A tryptophan, set in a helix near a loop methionine and a strand leucine, marked the binding site on the target, a bacterial gamma-glutamylcyclotransferase. The binder was a helical miniprotein of 66 residues. Every structure and outcome below was computed, and none was measured in a laboratory.

Target sequence: MKQNIACLGWGSLIWDPRNLPIQRSWFNDGPLIPVEFARQSKDDRITLVISPDARPVRSLWTLMDSDSLEVAKERLRQRERTKLKYIDDWSRGRPSPPTIPMLSEWAHARNVDAAIWTALPQGLNGDDNEKPGVEDVLKHLRALSGTARDNAEQYIRRAPRQIDTAYRRRIEAELHWLPTAGDK

Starting binder: SDRAAAVDAFFDILEALIREDLAEARRLYQEFIERFGRERAQRYYGPYRSIYEQVLRDNPDALLRN

At the start, the binder's first helix placed F11 against that tryptophan, W106, and against target L32 and M102, while its third helix lay along target loops. Binder D8, E15 and E20 paired with target R110, R58 and R55, respectively. Each step mutated the baseline, the best design so far, and only improvements were carried forward.

## Step 1

In this binder, Y to F at position 48 did not alter predicted binding. Without its hydroxyl, this third-helix ring still met target P101 and M102 and also reached L32, to no evident benefit.

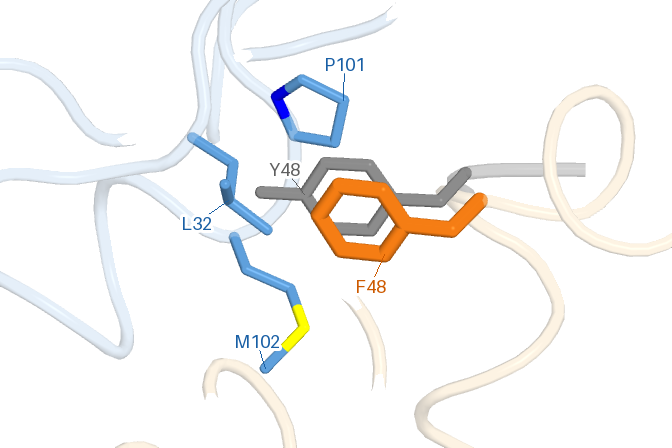
Y to F at position 48, with the old side chain gray, the new one orange, and target L32, P101 and M102 blue. The close-ups each come from a single predicted structure, whose polar contacts are dashed; the text counts only contacts that most of the models share.

## Step 2

With P to V at position 47 and Q to N at position 54, the binder was predicted to hold the target about as firmly. Valine kept proline's contact with target P101. Glutamine had only grazed target D53 and R55, whereas asparagine hydrogen-bonded to the D53 backbone, but binder I51 lost target P56.

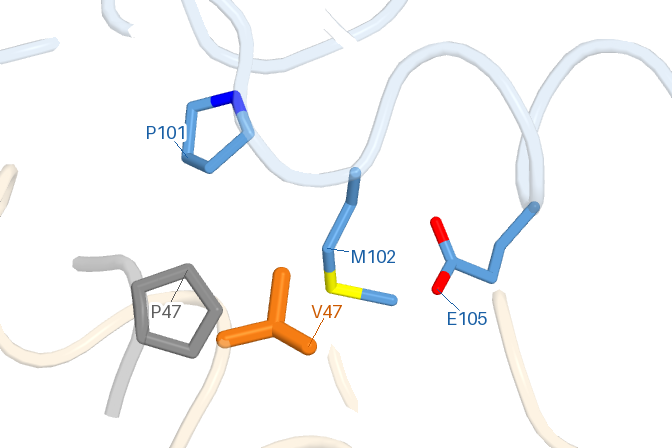
P to V at position 47, with target P101, M102 and E105.

## Step 3

R to F at position 3 and P to K at position 47 improved predicted affinity, and both entered the baseline. In the first helix, F3 kept arginine's contact with target H108 and added E105. Position 47 left target P101 for M102 and a salt bridge with E105. Either the broader packing or the new charge pair could have helped.

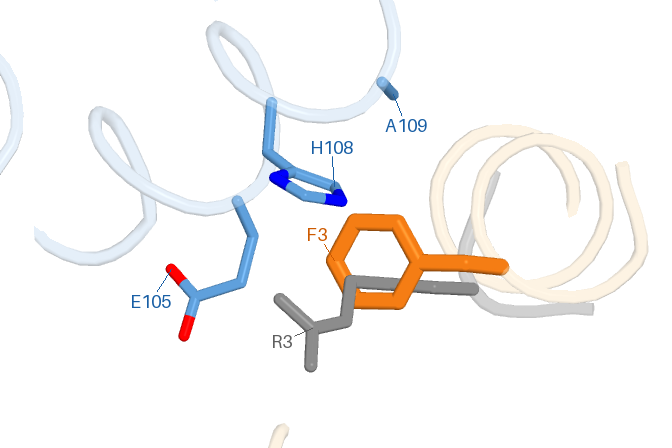
R to F at position 3, with target E105, H108 and A109.

## Step 4

In this binder, Y to I at position 44 and K to N at position 47 sharply reduced predicted binding. Both original residues had rested on target M102, and the lysine had paired with E105. The variant could not be placed reliably, so its contacts offered no explanation.

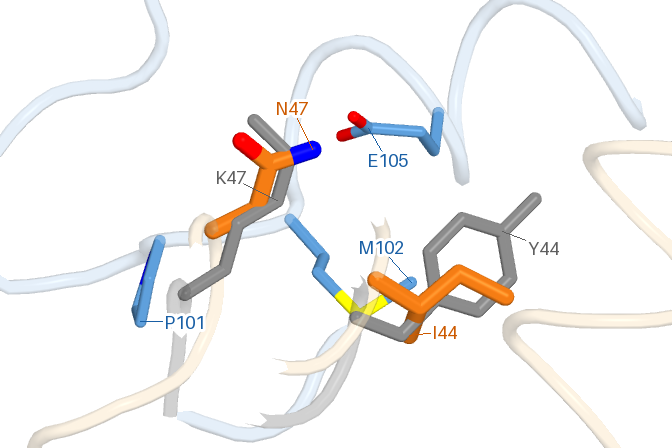
Y to I at position 44 and K to N at position 47, overlaid on the baseline pose, with target P101, M102 and E105.

## Step 5

With Y to S at position 48, the binder was predicted to hold the target much more firmly, and serine joined the baseline. Tyrosine had touched target L32, P101 and M102, while serine touched only M102. Binder K47 lost M102, but F11 gained it and I51 reached target L32. The small residue may have let these hydrophobic side chains settle closer, which the ring retained in step 1 would not have allowed.

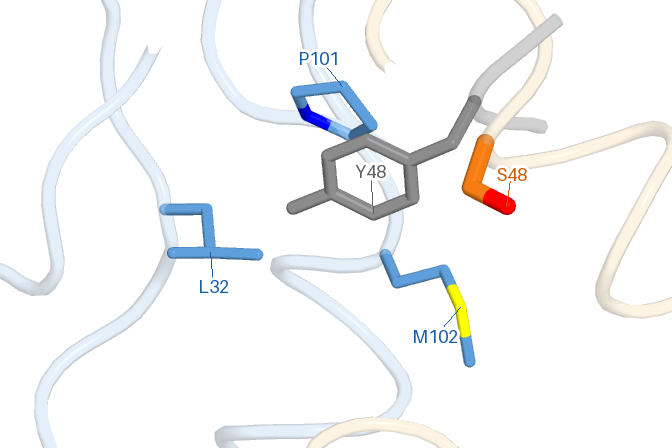
Y to S at position 48, with target L32, P101 and M102.

## Step 6

Y to F at position 44 left predicted affinity essentially as it was. Either ring lay against target M102, suggesting that the hydroxyl contributed little.

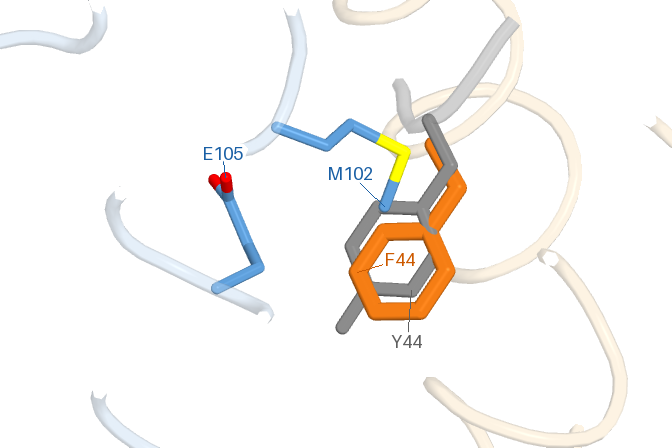
Y to F at position 44, with target M102 and E105.

## Step 7

In this binder, F to E at position 3 and V to A at position 7 greatly reduced predicted binding. Both positions lost target A109, with glutamate keeping only H108 and alanine only E105. Thinner nonpolar cover of the target helix was a plausible cause, as was repulsion between the new glutamate and target E105.

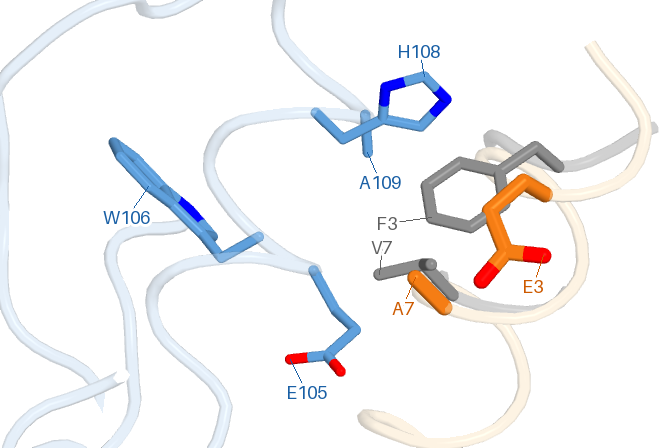
F to E at position 3 and V to A at position 7, with target E105, W106, H108 and A109.

## Step 8

With F to M at position 11 and Y to V at position 44, the modelled binder held the target far less firmly. Methionine retained target P31, L32, R58 and M102 but missed W106, and the short valine fell away from M102. Losing either aromatic ring might have been responsible.

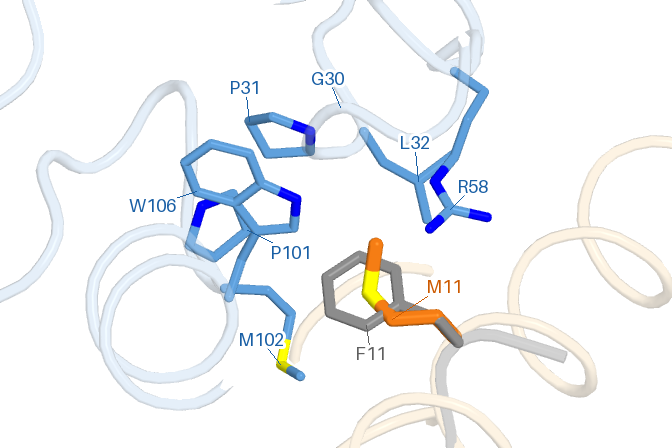
F to M at position 11, with target P31, L32, R58, M102 and W106.

## Step 9

F to Y at position 11 and N to D at position 59 left computed affinity about the same. Tyrosine lost target M102 but preserved the ring's other contacts, including W106. Position 59, in a binder loop, made no lasting contact in either form.

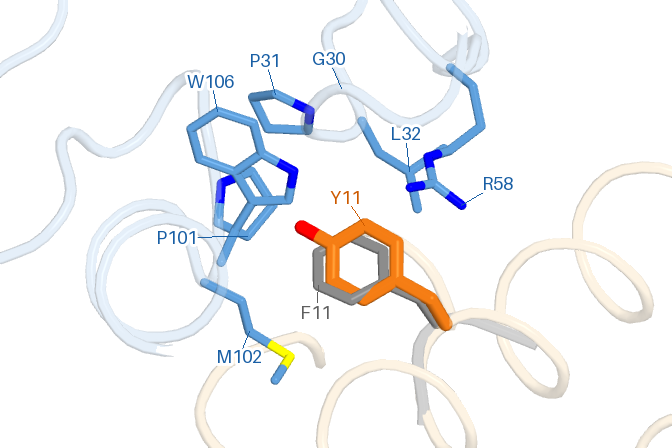
F to Y at position 11, with target P31, L32, R58, M102 and W106.

## Step 10

In this binder, D to R at position 2 did not alter predicted binding. Neither side chain engaged the target, which probably made the charge reversal unimportant.

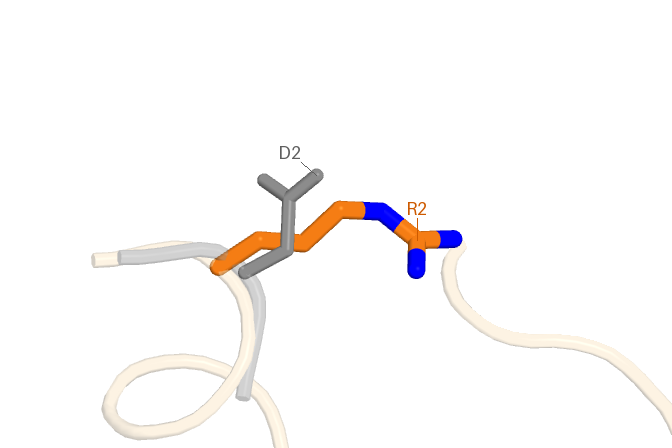
D to R at position 2, with no target residue near enough to draw.

## Step 11

With F to Y at position 3, the binder was expected to hold the target just as firmly. Both rings covered target E105, H108 and A109. Binder E20 lost its salt bridge to target R55 without apparent cost.

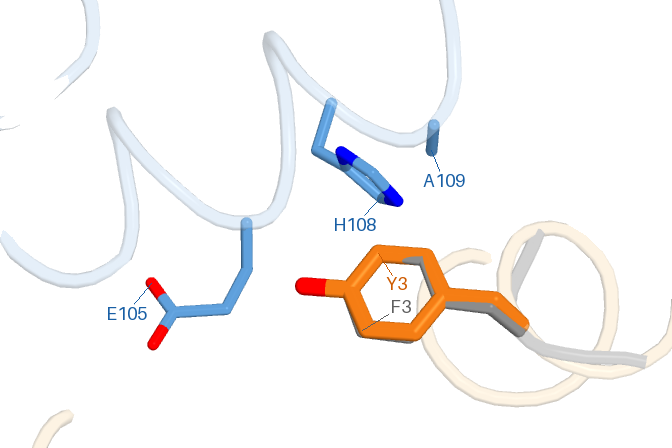
F to Y at position 3, with target E105, H108 and A109.

## Step 12

E to Q at position 20 left predicted affinity about where it was. Neutralizing this loop residue removed its salt bridge to target R55, again suggesting that the pair was dispensable.

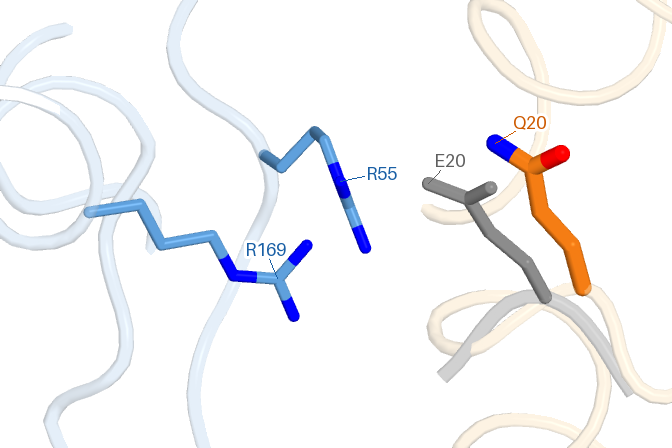
E to Q at position 20, with target R55 and R169.

## Step 13

In this binder, L to M at position 14 and E to D at position 15 reduced predicted binding. In the first helix, position 14 still touched target L32 and position 15 still paired with target R58, so the contacts did not explain the decline.

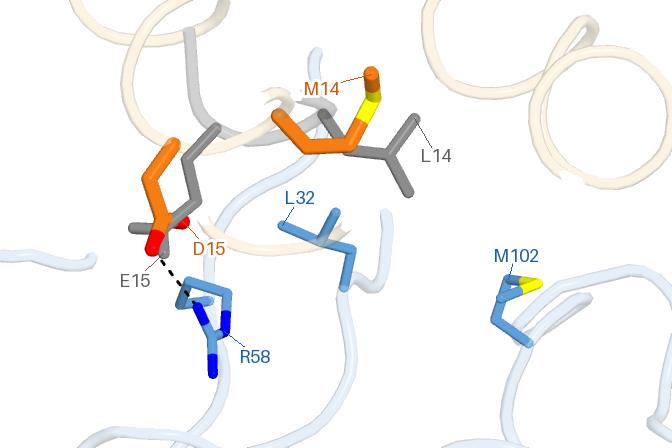
L to M at position 14 and E to D at position 15, with target L32, R58 and M102.

## Step 14

With F to M at position 3, the binder was predicted to hold the target less firmly. Methionine kept target E105 and H108 but lost A109. A flat, rigid ring apparently suited this helical surface better than a flexible chain.

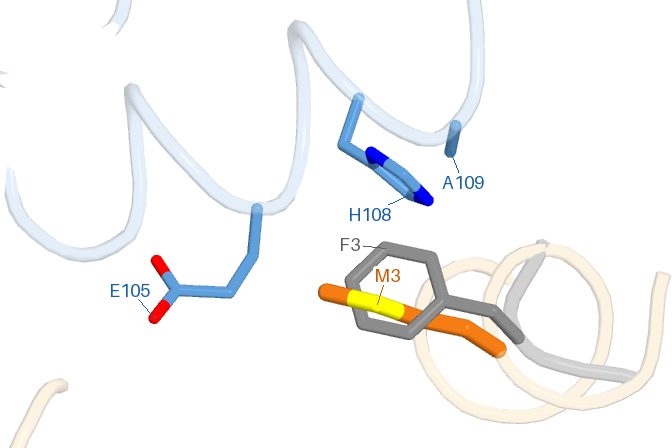
F to M at position 3, with target E105, H108 and A109.

## Step 15

L to F at position 22 and Y to F at position 44 improved predicted affinity, and both were kept. Position 22, in the second helix, had no stable target contact before or after, and position 44 stayed on target M102. Elsewhere, binder Q54 and V55 settled against target R55, and D58 formed a salt bridge with it. Since F44 alone had been neutral in step 6, F22 probably acted indirectly, alone or with F44, perhaps by shifting the third helix.

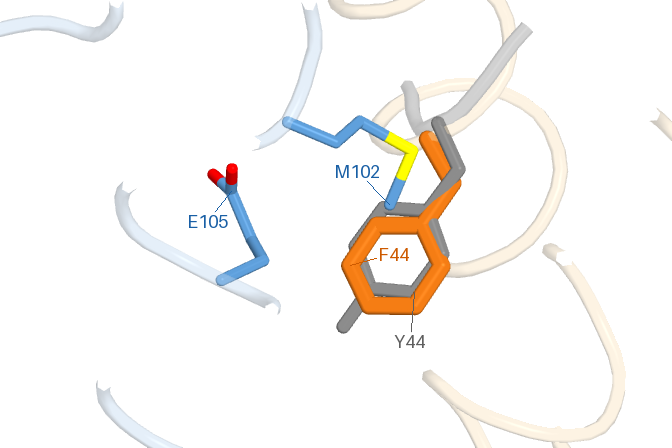
Y to F at position 44, with target M102 and E105.

## Step 16

In this binder, F to Y at position 11 and F to R at position 44 severely reduced predicted binding. Tyrosine lost target P31 and M102, arginine only brushed M102, and binder Q54 lost its hydrogen bonds to the target backbone at D53 and A54. Because Y11 had been tolerated in step 9, the likelier cause was replacing a ring with a charge beside the nonpolar methionine.

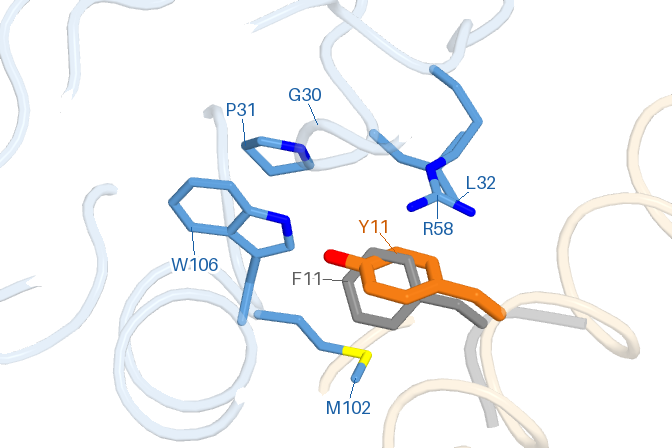
F to Y at position 11, with target P31, L32, R58, M102 and W106.

## Step 17

With V to N at position 7, the modelled binder held the target far less firmly. Asparagine still met target E105 and A109, although binder F10 lost target M102 and I18 lost its packing against target R55. The polar amide may have shed water here without gaining hydrogen bonds in return.

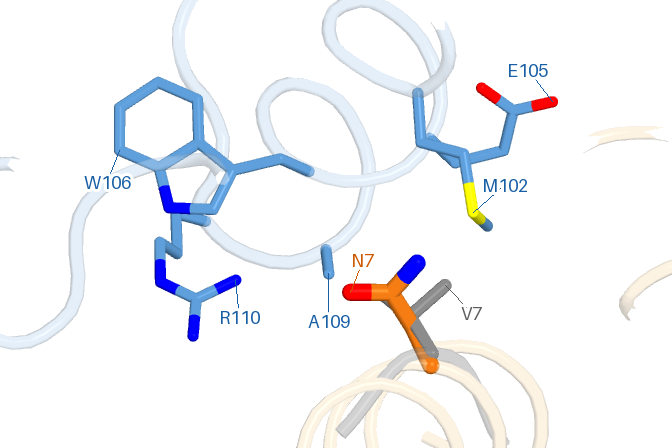
V to N at position 7, with target E105, W106 and A109.

## Final design and target preferences

The best design came from step 15. It carried F3, F22, F44, K47 and S48, and was predicted to bind far better than the start, with a confidently modelled interface.

Final binder: SDFAAAVDAFFDILEALIREDFAEARRLYQEFIERFGRERAQRFYGKSRSIYEQVLRDNPDALLRN

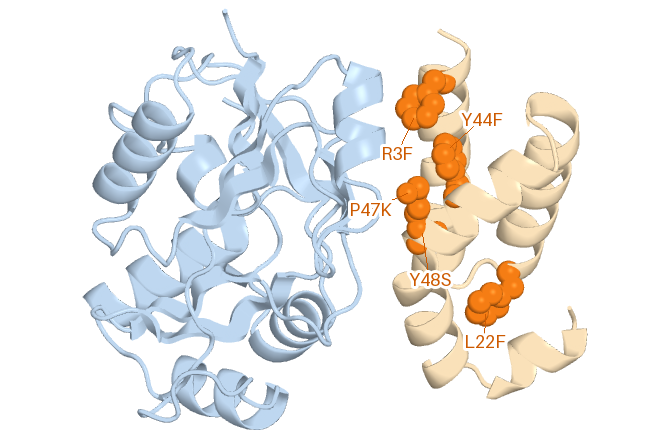
The final complex, with the target pale blue, the binder pale orange, and side chains that differ from the start as orange spheres.

The predictions favored an aromatic ring at binder position 3 and nonpolar valine at 7 against the target helix from E105 to A109. They also favored rings at 11, by target W106 and L32, and at 44, on target M102, although these rings were only ever removed in paired mutations. Position 48 did much better with serine than with a ring. The best design also had K47 paired with target E105, L14 on target L32, E15 paired with target R58, and F22 away from the interface, whereas the charge at 20 appeared optional.

The predictions argued against bulk at 48, methionine at 3 and asparagine at 7. Less certainly, because the mutations came in pairs, they disfavored an acid at 3, alanine at 7, methionine at 11, and branched aliphatic or charged side chains at 44.